# Binding the helix and strand of a Gp49-like protein

The target, a phage-derived Gp49-like protein from Flavobacterium, poses a problem of mixed chemistry. Its site combines a strand with a helical face where isoleucines lie among charged side chains, so a binder must cover greasy surface while accommodating the polar groups beside it. All structures and outcomes here are computed, with a model's assessment of the interface standing in for binding measurements.

Target: MEVKFAKQVGEFLQKVDLKHRIKIIENIELATNNINSNLLKKLTNEIWEFRTRIQGIHYRILCFWDKRDKENTIIFCSNGFIKKTNKTPLNEITKANKIHTEYFT

Starting 82-residue minibinder: DKKEKKAKRMMRTFYKKALVVLLQIVEKKSGNGEFDFTKEIEVVKEFKKKLKKIAKENKDNPKKVKKKFIEEFEEFKEKLKQ

Structure prediction before any mutation:
């Protein structure tokens, strides 16, 4: 399984406190070992989210799968944000969907 | 048991050290467009497996566990520089 990050993920991580960045990366590594974990959840038909909670802050990294190669699945992380409500912001989902479309075109 | 708990804490310390190295690579490559962390994540996973094996095989000898963890971490850092 391959793990790829869009530029927007790197830019988001640079703005996050070091302790929190470490937890986000840890949770991505853990989720890639156990896809059915609570750390990686399906959000829409195409978009999934990595979930990290630390010190009361809810971090999200949106991603999608590329399974066109049966022998090599790719998880592509498109964008990151802090979730401030119980609902994932529509603008972040729209951003992920746009990146998903561009990836497959 | 106290020895097992010490080994688990030490293993988590070295795992966090490995995550810091991974973050340094992420930050260095950040802003340069799309980048692939497949190799780096696989090296971290391999390192974790080696730590777990060392802890299990040497559970009654914390000094030996620490020595082997240090050796594996140095090898881990070299793999990521390649």
């Amino acid at each position: 399984m391959e793990v790829k990050f869009a530029k927007q993920v790197g830019e988001f991580l640079q703005k996050v406190d070091l302790k929190h960045r470490i937890k986000i990366i840890e949770n991505i590594e853990l989720a890639t070992n156990n896809i059915n974990s609570n750390l990686l959840k399906k959000l829409t038909n195409e978009i999934w989210e990595f979930r990290t909670r630390i010190q009361g802050i809810h971090y999200r990294i949106l991603c999608f799968w590329d399974k066109r190669d049966k022998e090599n699945t790719i998880i592509f992380c498109s964008n990151g944000f802090i979730k401030k409500t119980n609902k994932t912001p529509l603008n972040e989902i729209t951003k992920a969907n746009k990146i998903h479309t561009e990836y497959f075109t | 048991d106290k020895k097992e708990k010490k080994a688990k804490r030490m293993m988590r310390t070295f795992y966090k050290k490995a995550l810091v190295v991974l973050l340094q690579i992420v930050e260095k490559k950040s802003g340069n467009g799309e980048f692939d962390f497949t190799k780096e994540i696989e090296v971290v996973k391999e390192f974790k497996k080696k730590l777990k094996k060392i802890a299990k095989e040497n559970k009654d000898n914390p000094k030996k566990v620490k020595k082997k963890f240090i050796e594996e971490f140095e090898e881990f850092k070299e793999k990521l520089k390649q």

Each step edits the parent, the best binder so far, and is compared with it.

## The first helix

Step 1 is Leu23→Phe, at a first-helix leucine resting against target Arg21, Ile22 and Ile25. The design ranks far lower. The model cannot place it with confidence, perhaps because a rigid ring is too bulky for this spot.

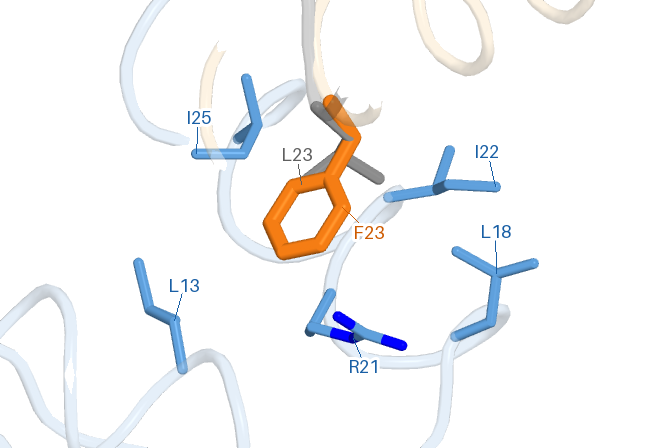
Leu23→Phe by target Arg21, Ile22 and Ile25, with the old side chain gray, the new one orange and target residues blue. Throughout, dashed lines are the polar contacts of just the one model drawn; the text counts only contacts that most of the models share.

Step 2, Tyr15→Leu, replaces a tyrosine on the same helix that lies against target Glu26 and hydrogen-bonds to Glu29. Predicted binding is much worse, with no reliable pose. Leucine has neither the ring nor a donor for the carboxylate, and either loss could matter.

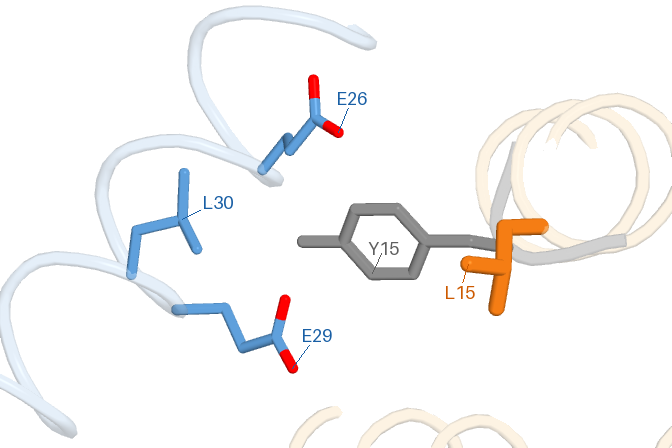
Tyr15→Leu near target Glu26, Glu29 and Leu30.

Step 3 repeats Tyr15→Leu and adds Glu34→Arg, at a loop residue touching target Phe76. This too comes out far behind in the prediction. Placement stays uncertain, so reversing the loop's charge does not offset losing tyrosine.

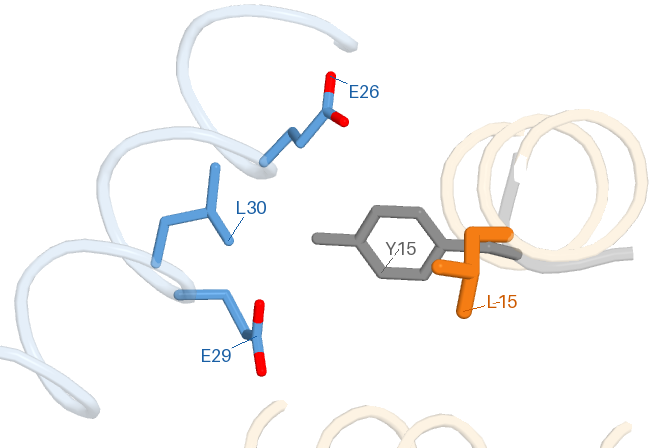
Tyr15→Leu beside target Glu26 and Glu29.

In step 4, Ser30→Ala alters a residue late in the first helix that sits against target Gly10. The design ranks higher and becomes the parent. Alanine keeps that contact, while binder Phe37 gains packing with target Val3 and Ile25. A small, helix-favoring methyl group probably suits the close approach to glycine.

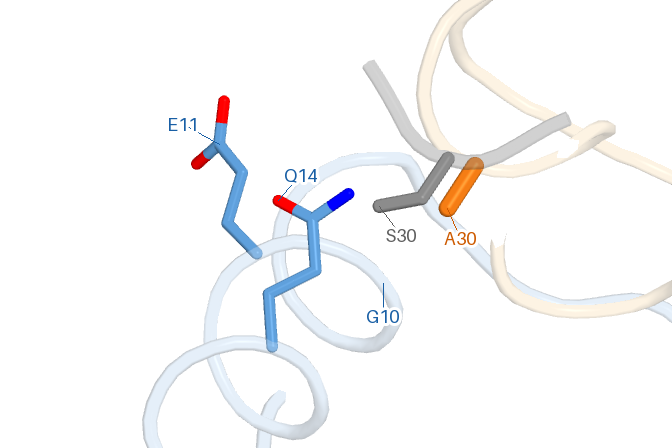
Ser30→Ala near target Gly10, Glu11 and Gln14.

## The two helices along the polar flank

Step 5 makes Lys48→His in the second helix, where lysine lies against target Glu29 and forms a salt bridge with it. The result ranks worse. Histidine, shorter and mostly neutral, makes no lasting contact, and binder Phe37 loses its new packing, although binder Glu27 gains a backbone hydrogen bond with target Gln14. The salt bridge seems useful in this parent.

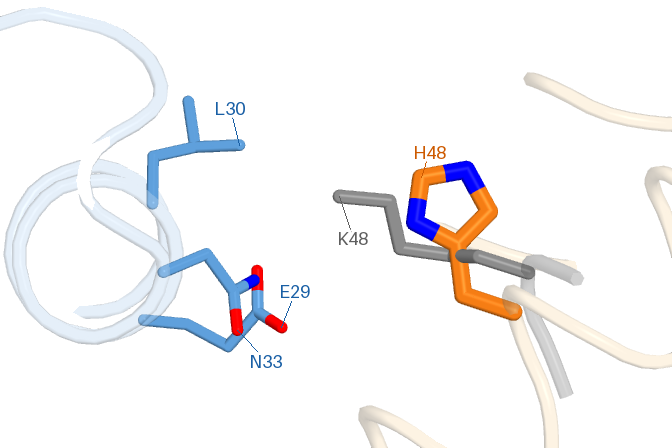
Lys48→His near target Glu29, Leu30 and Asn33.

Next door, step 6 tries Lys49→Arg, at a residue with no stable target contact. The ranking is essentially unchanged, and the parent stays. Arginine also makes no lasting contact and preserves the charge, which may explain the indifference despite small contact losses elsewhere.

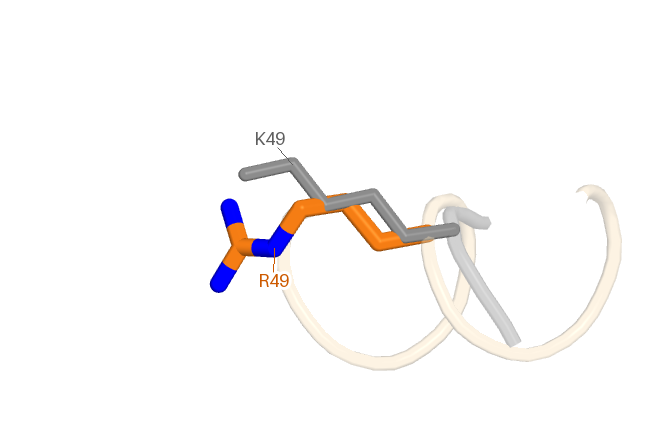
Lys49→Arg, with no target residue close enough to draw.

Step 7, Tyr15→Met, returns to the tyrosine against target Glu26 and Glu29. It ranks far worse, without a dependable pose. Flexible methionine apparently replaces the ring and hydroxyl no better than leucine does.

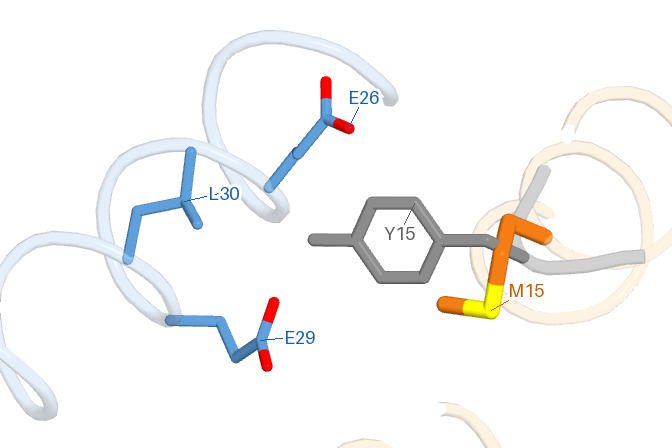
Tyr15→Met near target Glu26, Glu29 and Leu30.

Step 8 combines Tyr15→Phe with Leu19→Ile, one turn along, where leucine covers target Ile22 and Glu26. The pair falls far behind in the prediction, and docking is again uncertain. Phenylalanine keeps the ring, so the missing hydroxyl is a suspect, but the edits are not separated.

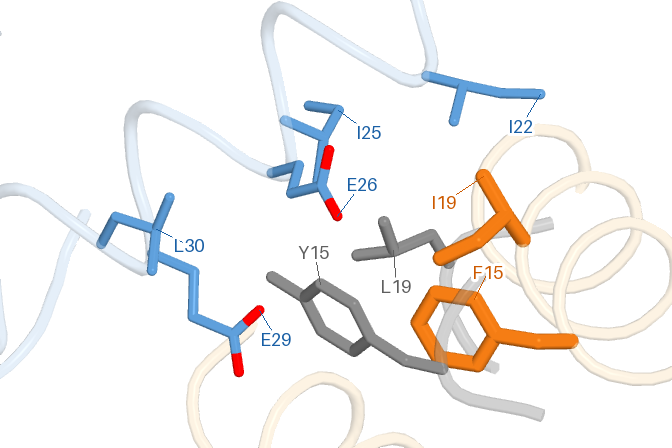
Tyr15→Phe and Leu19→Ile near target Ile22, Ile25, Glu26 and Glu29.

Step 9 pairs Arg12→Glu with Lys45→Ala. The first-helix arginine forms a salt bridge with target Glu26, close to the like-charged Lys23; the second-helix lysine hydrogen-bonds to target Thr32 and Asn33. This design ranks lower. Glu12 makes no stable contact, Ala45 only grazes target Glu29 and Asn33, and binder Lys48 loses its salt bridge. Removing positive charge from this acidic flank plausibly hurts, though neither edit is isolated.

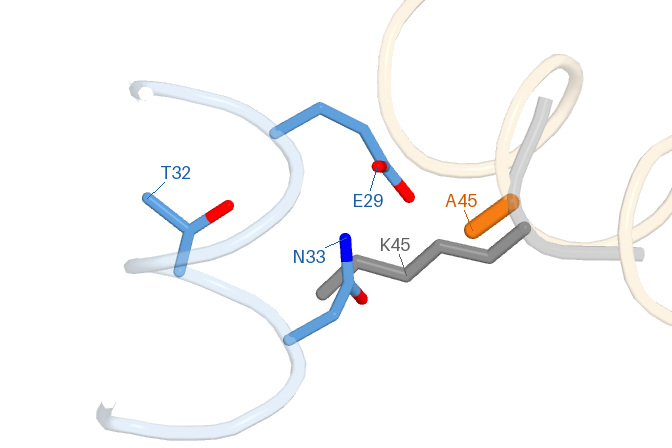
Lys45→Ala near target Glu29, Thr32 and Asn33.

## The loop and target strand

Step 10 brings Phe35→Tyr and Lys45→Ser. Phe35, in the loop, meets target Phe5 through both packing and a backbone hydrogen bond; Lys45 engages target Thr32 and Asn33. The pair comes out ahead in the prediction, and both edits carry forward. Tyr35 keeps the backbone bond but packs against target Phe76. Ser45 retains hydrogen bonding to Asn33, which alanine's side chain cannot offer. Binder Leu19 gains target Ile25 while several other contacts lapse, so the source of the gain is unclear.

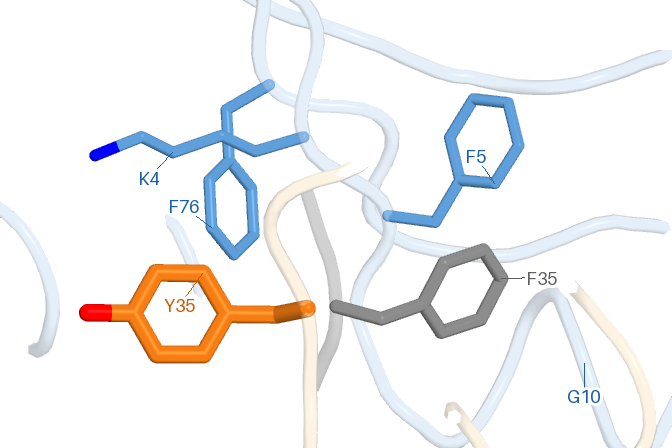
Phe35→Tyr near target Lys4, Phe5 and Phe76.

Step 11 tests Arg12→Thr, at the salt bridge to target Glu26, with Asp36→Glu, at a loop residue lying against target Lys4 and near Glu2. The design is predicted to bind much worse. Thr12 has no lasting contact, Glu36 remains near the like charge, and binder Thr38 loses its backbone bond to target Val3. Either the lost salt bridge or disturbed strand pairing could be responsible.

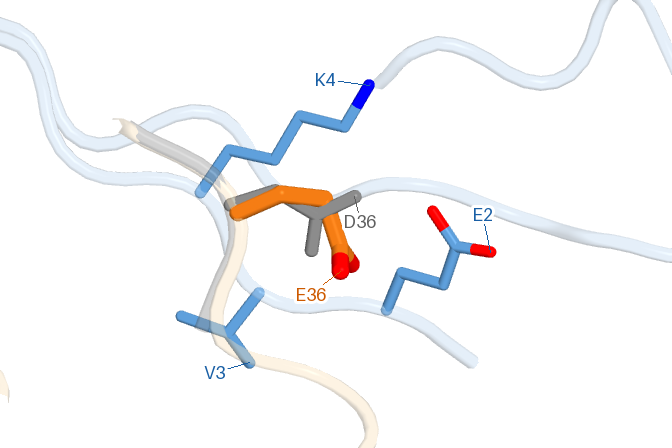
Asp36→Glu beside target Glu2, Val3 and Lys4.

## Packing and charge around the target's isoleucines

Step 12 joins Leu22→Met, at a first-helix contact with target Ile25, to Glu42→Asp, where the second helix brushes target Met1. It ranks much lower. Met22 still touches Ile25 and Asp42 has no stable contact, while binder Leu19 loses target Ile25 and binder Val26 loses target Phe5. Looser hydrophobic packing is a possible cause, attributable to neither edit alone.

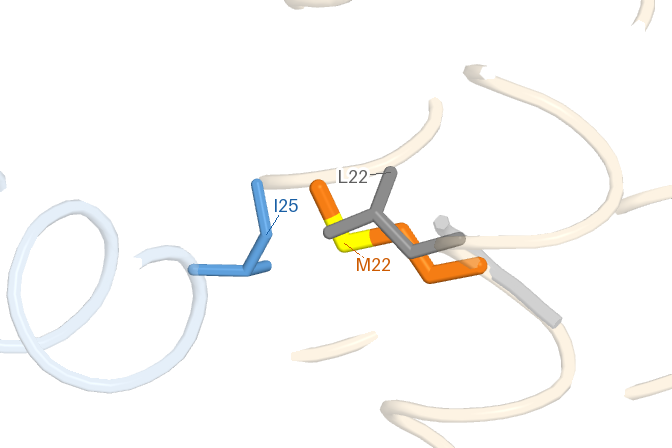
Leu22→Met beside target Ile25.

Step 13, Glu27→Asp, shortens a first-helix residue that forms a salt bridge with target Arg21 and meets Gln14 through packing and a backbone hydrogen bond. The ranking is far worse. The salt bridge survives, but the Gln14 contacts go. Reach seems to matter as well as charge, and aspartate also favors helices less.

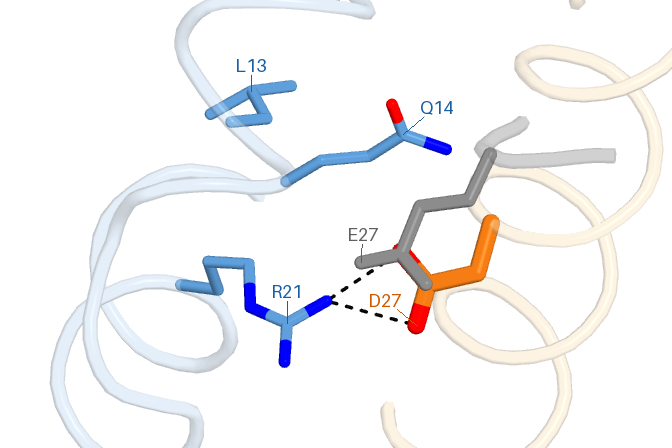
Glu27→Asp near target Leu13, Gln14 and Arg21.

## The strand pairing and its surroundings

Step 14 changes the loop with Tyr35→Thr and Phe37→Ile. The old residues make backbone bonds to target Phe5 and Val3, respectively, with their rings against Phe76 and Phe5. The design ranks better and is the new parent. The backbone bonds persist, Thr35 touches Phe5, and Ile37 covers Val3 and Phe5. Both new residues are β-branched and favor extended backbone, which may steady the pairing; their separate shares are unknown.

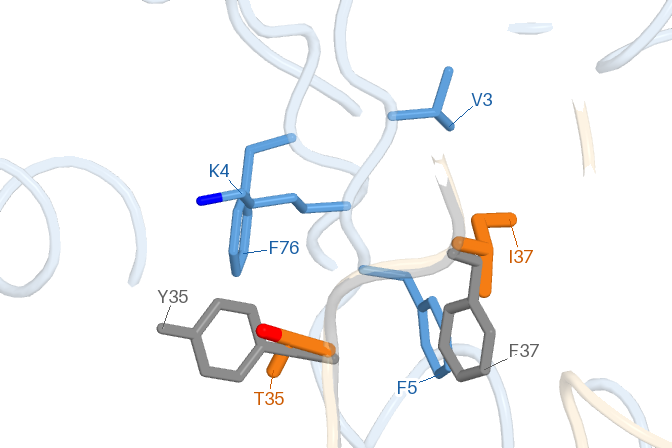
Tyr35→Thr and Phe37→Ile along target Val3, Lys4 and Phe5.

Step 15 puts Lys16→Trp at a first-helix position without stable target contact, alongside Asp36→Glu by target Glu2 and Lys4. Predicted binding is far worse. Tryptophan only skims target Lys19, Glu36 keeps the same neighbors, and binder Leu19 loses target Ile25. Glu36 is shared with step 11, which makes it suspect without proving it harmful.

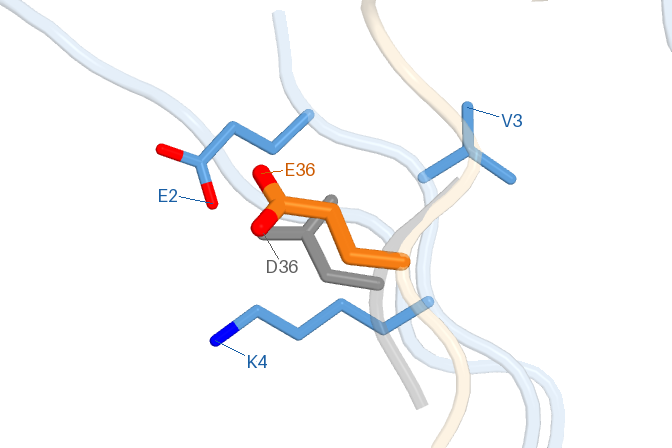
Asp36→Glu next to target Glu2, Val3 and Lys4.

## The first helix from end to end

Step 16 combines Leu23→Gln, against target Arg21 and Ile22, with Glu27→Asp, by target Gln14 and Arg21. The design lands far behind in the prediction, with no trustworthy pose. A polar amide probably suits the hydrophobic patch poorly, but Asp27 already ranks much lower alone.

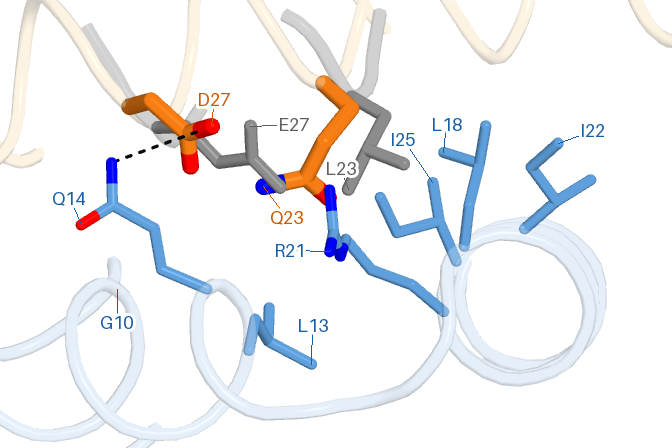
Leu23→Gln and Glu27→Asp near target Gln14, Arg21, Ile22 and Ile25.

Step 17 makes Tyr15→Trp, by target Glu26 and Glu29, and Ala30→Glu, against target Gly10. It ranks far lower. Trp15 hydrogen-bonds to Glu26 and lies against Glu29, reversing tyrosine's arrangement. Glu30 keeps Gly10 and bonds to target Gln14, while binder Leu19 loses target Ile25. Either larger side chain might displace the helix, outweighing the new hydrogen bonds.

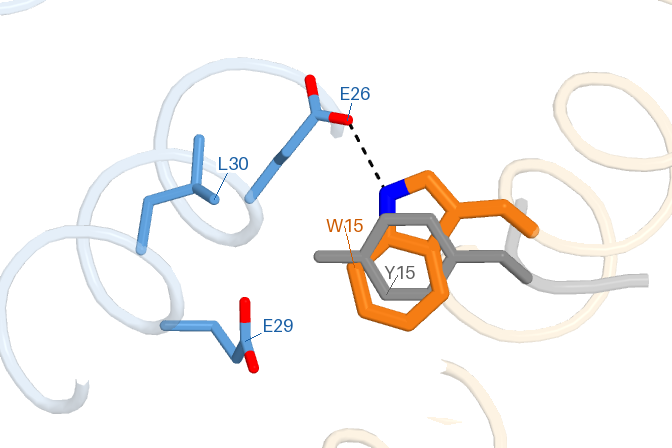
Tyr15→Trp near target Glu26, Glu29 and Leu30.

Step 18 tries Leu19→Ile, against target Ile22, Ile25 and Glu26, with Lys48→His, at the salt bridge to target Glu29. The pair ranks higher, and both edits are kept. Ile19 adds Glu29 to its contacts, binder Leu22 also reaches Glu29, and binder Val26 gains target Ile25. His48 makes no lasting contact. Since His48 alone ranks worse in an earlier parent, improved packing around Ile19 is the likelier explanation, though the background has changed.

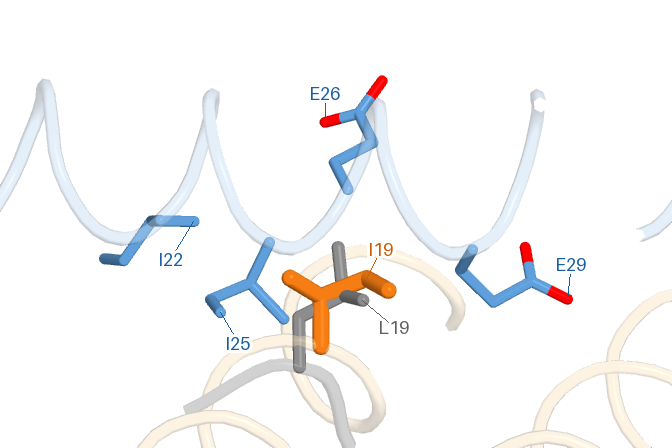
Leu19→Ile against target Ile22, Ile25, Glu26 and Glu29.

Step 19 pairs Glu27→Asp, at the salt bridge with target Arg21, and Lys52→Leu, at a second-helix position with no stable target contact. The result ranks far worse. Asp27 keeps the bridge and Leu52 stays uninvolved, but binder Leu22 loses target Glu29 and binder Thr38 loses its backbone pairing with target Val3. This fits step 13, although Leu52 may contribute.

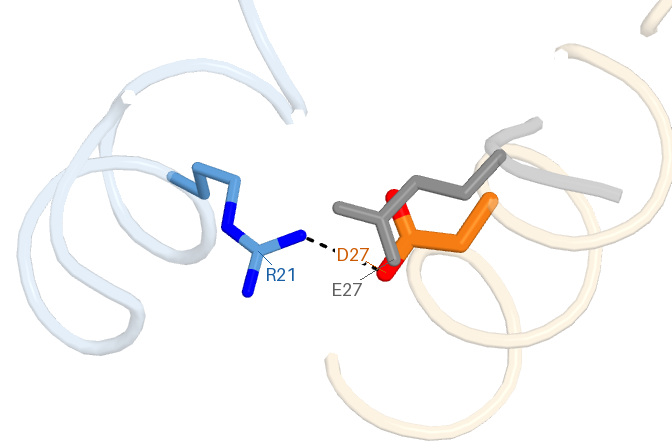
Glu27→Asp beside target Arg21.

## The whole interface

The best design comes from step 18. It ranks far higher than the start and has a confidently predicted interface, carrying Ile19, Ala30, Thr35, Ile37, Ser45 and His48.

Final sequence: DKKEKKAKRMMRTFYKKAIVVLLQIVEKKAGNGETDITKEIEVVSEFHKKLKKIAKENKDNPKKVKKKFIEEFEEFKEKLKQ

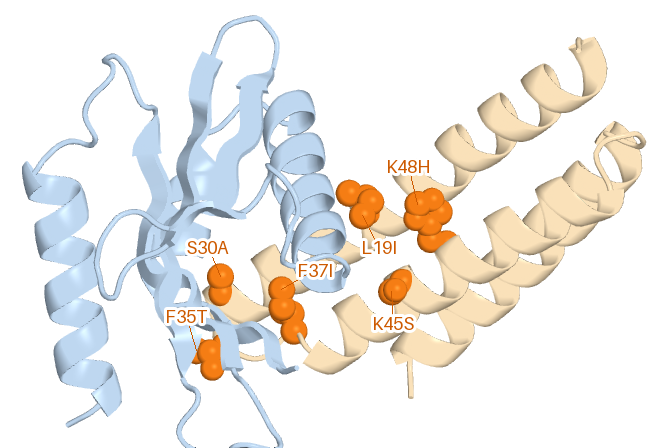
The final complex, with the target pale blue, the binder pale orange and side chains that differ from the start as orange spheres.

The predictions favor an aliphatic first-helix face over target Ile22 and Ile25, built from binder Ile19, Val20, Leu22, Leu23 and Val26, with small Ala30 beyond it. At the polar edges, they favor binder Tyr15 donating to target Glu29 and full-length Glu27 pairing with target Arg21.

Along the strand, they favor backbone bonds from binder positions 35, 37 and 38 to target Phe5 and Val3, with β-branched Thr35 and Ile37 preferred as a pair. On the second helix, binder Ile41 and Val44 add packing, and small, polar Ser45 can serve target Asn33.

The clearest things to avoid are replacing binder Tyr15, putting phenylalanine at 23 and shortening Glu27. Removing Arg12, introducing Met22, lengthening Asp36 and enlarging Ala30 also accompany lower rankings, but only in combined edits, so those warnings are less certain.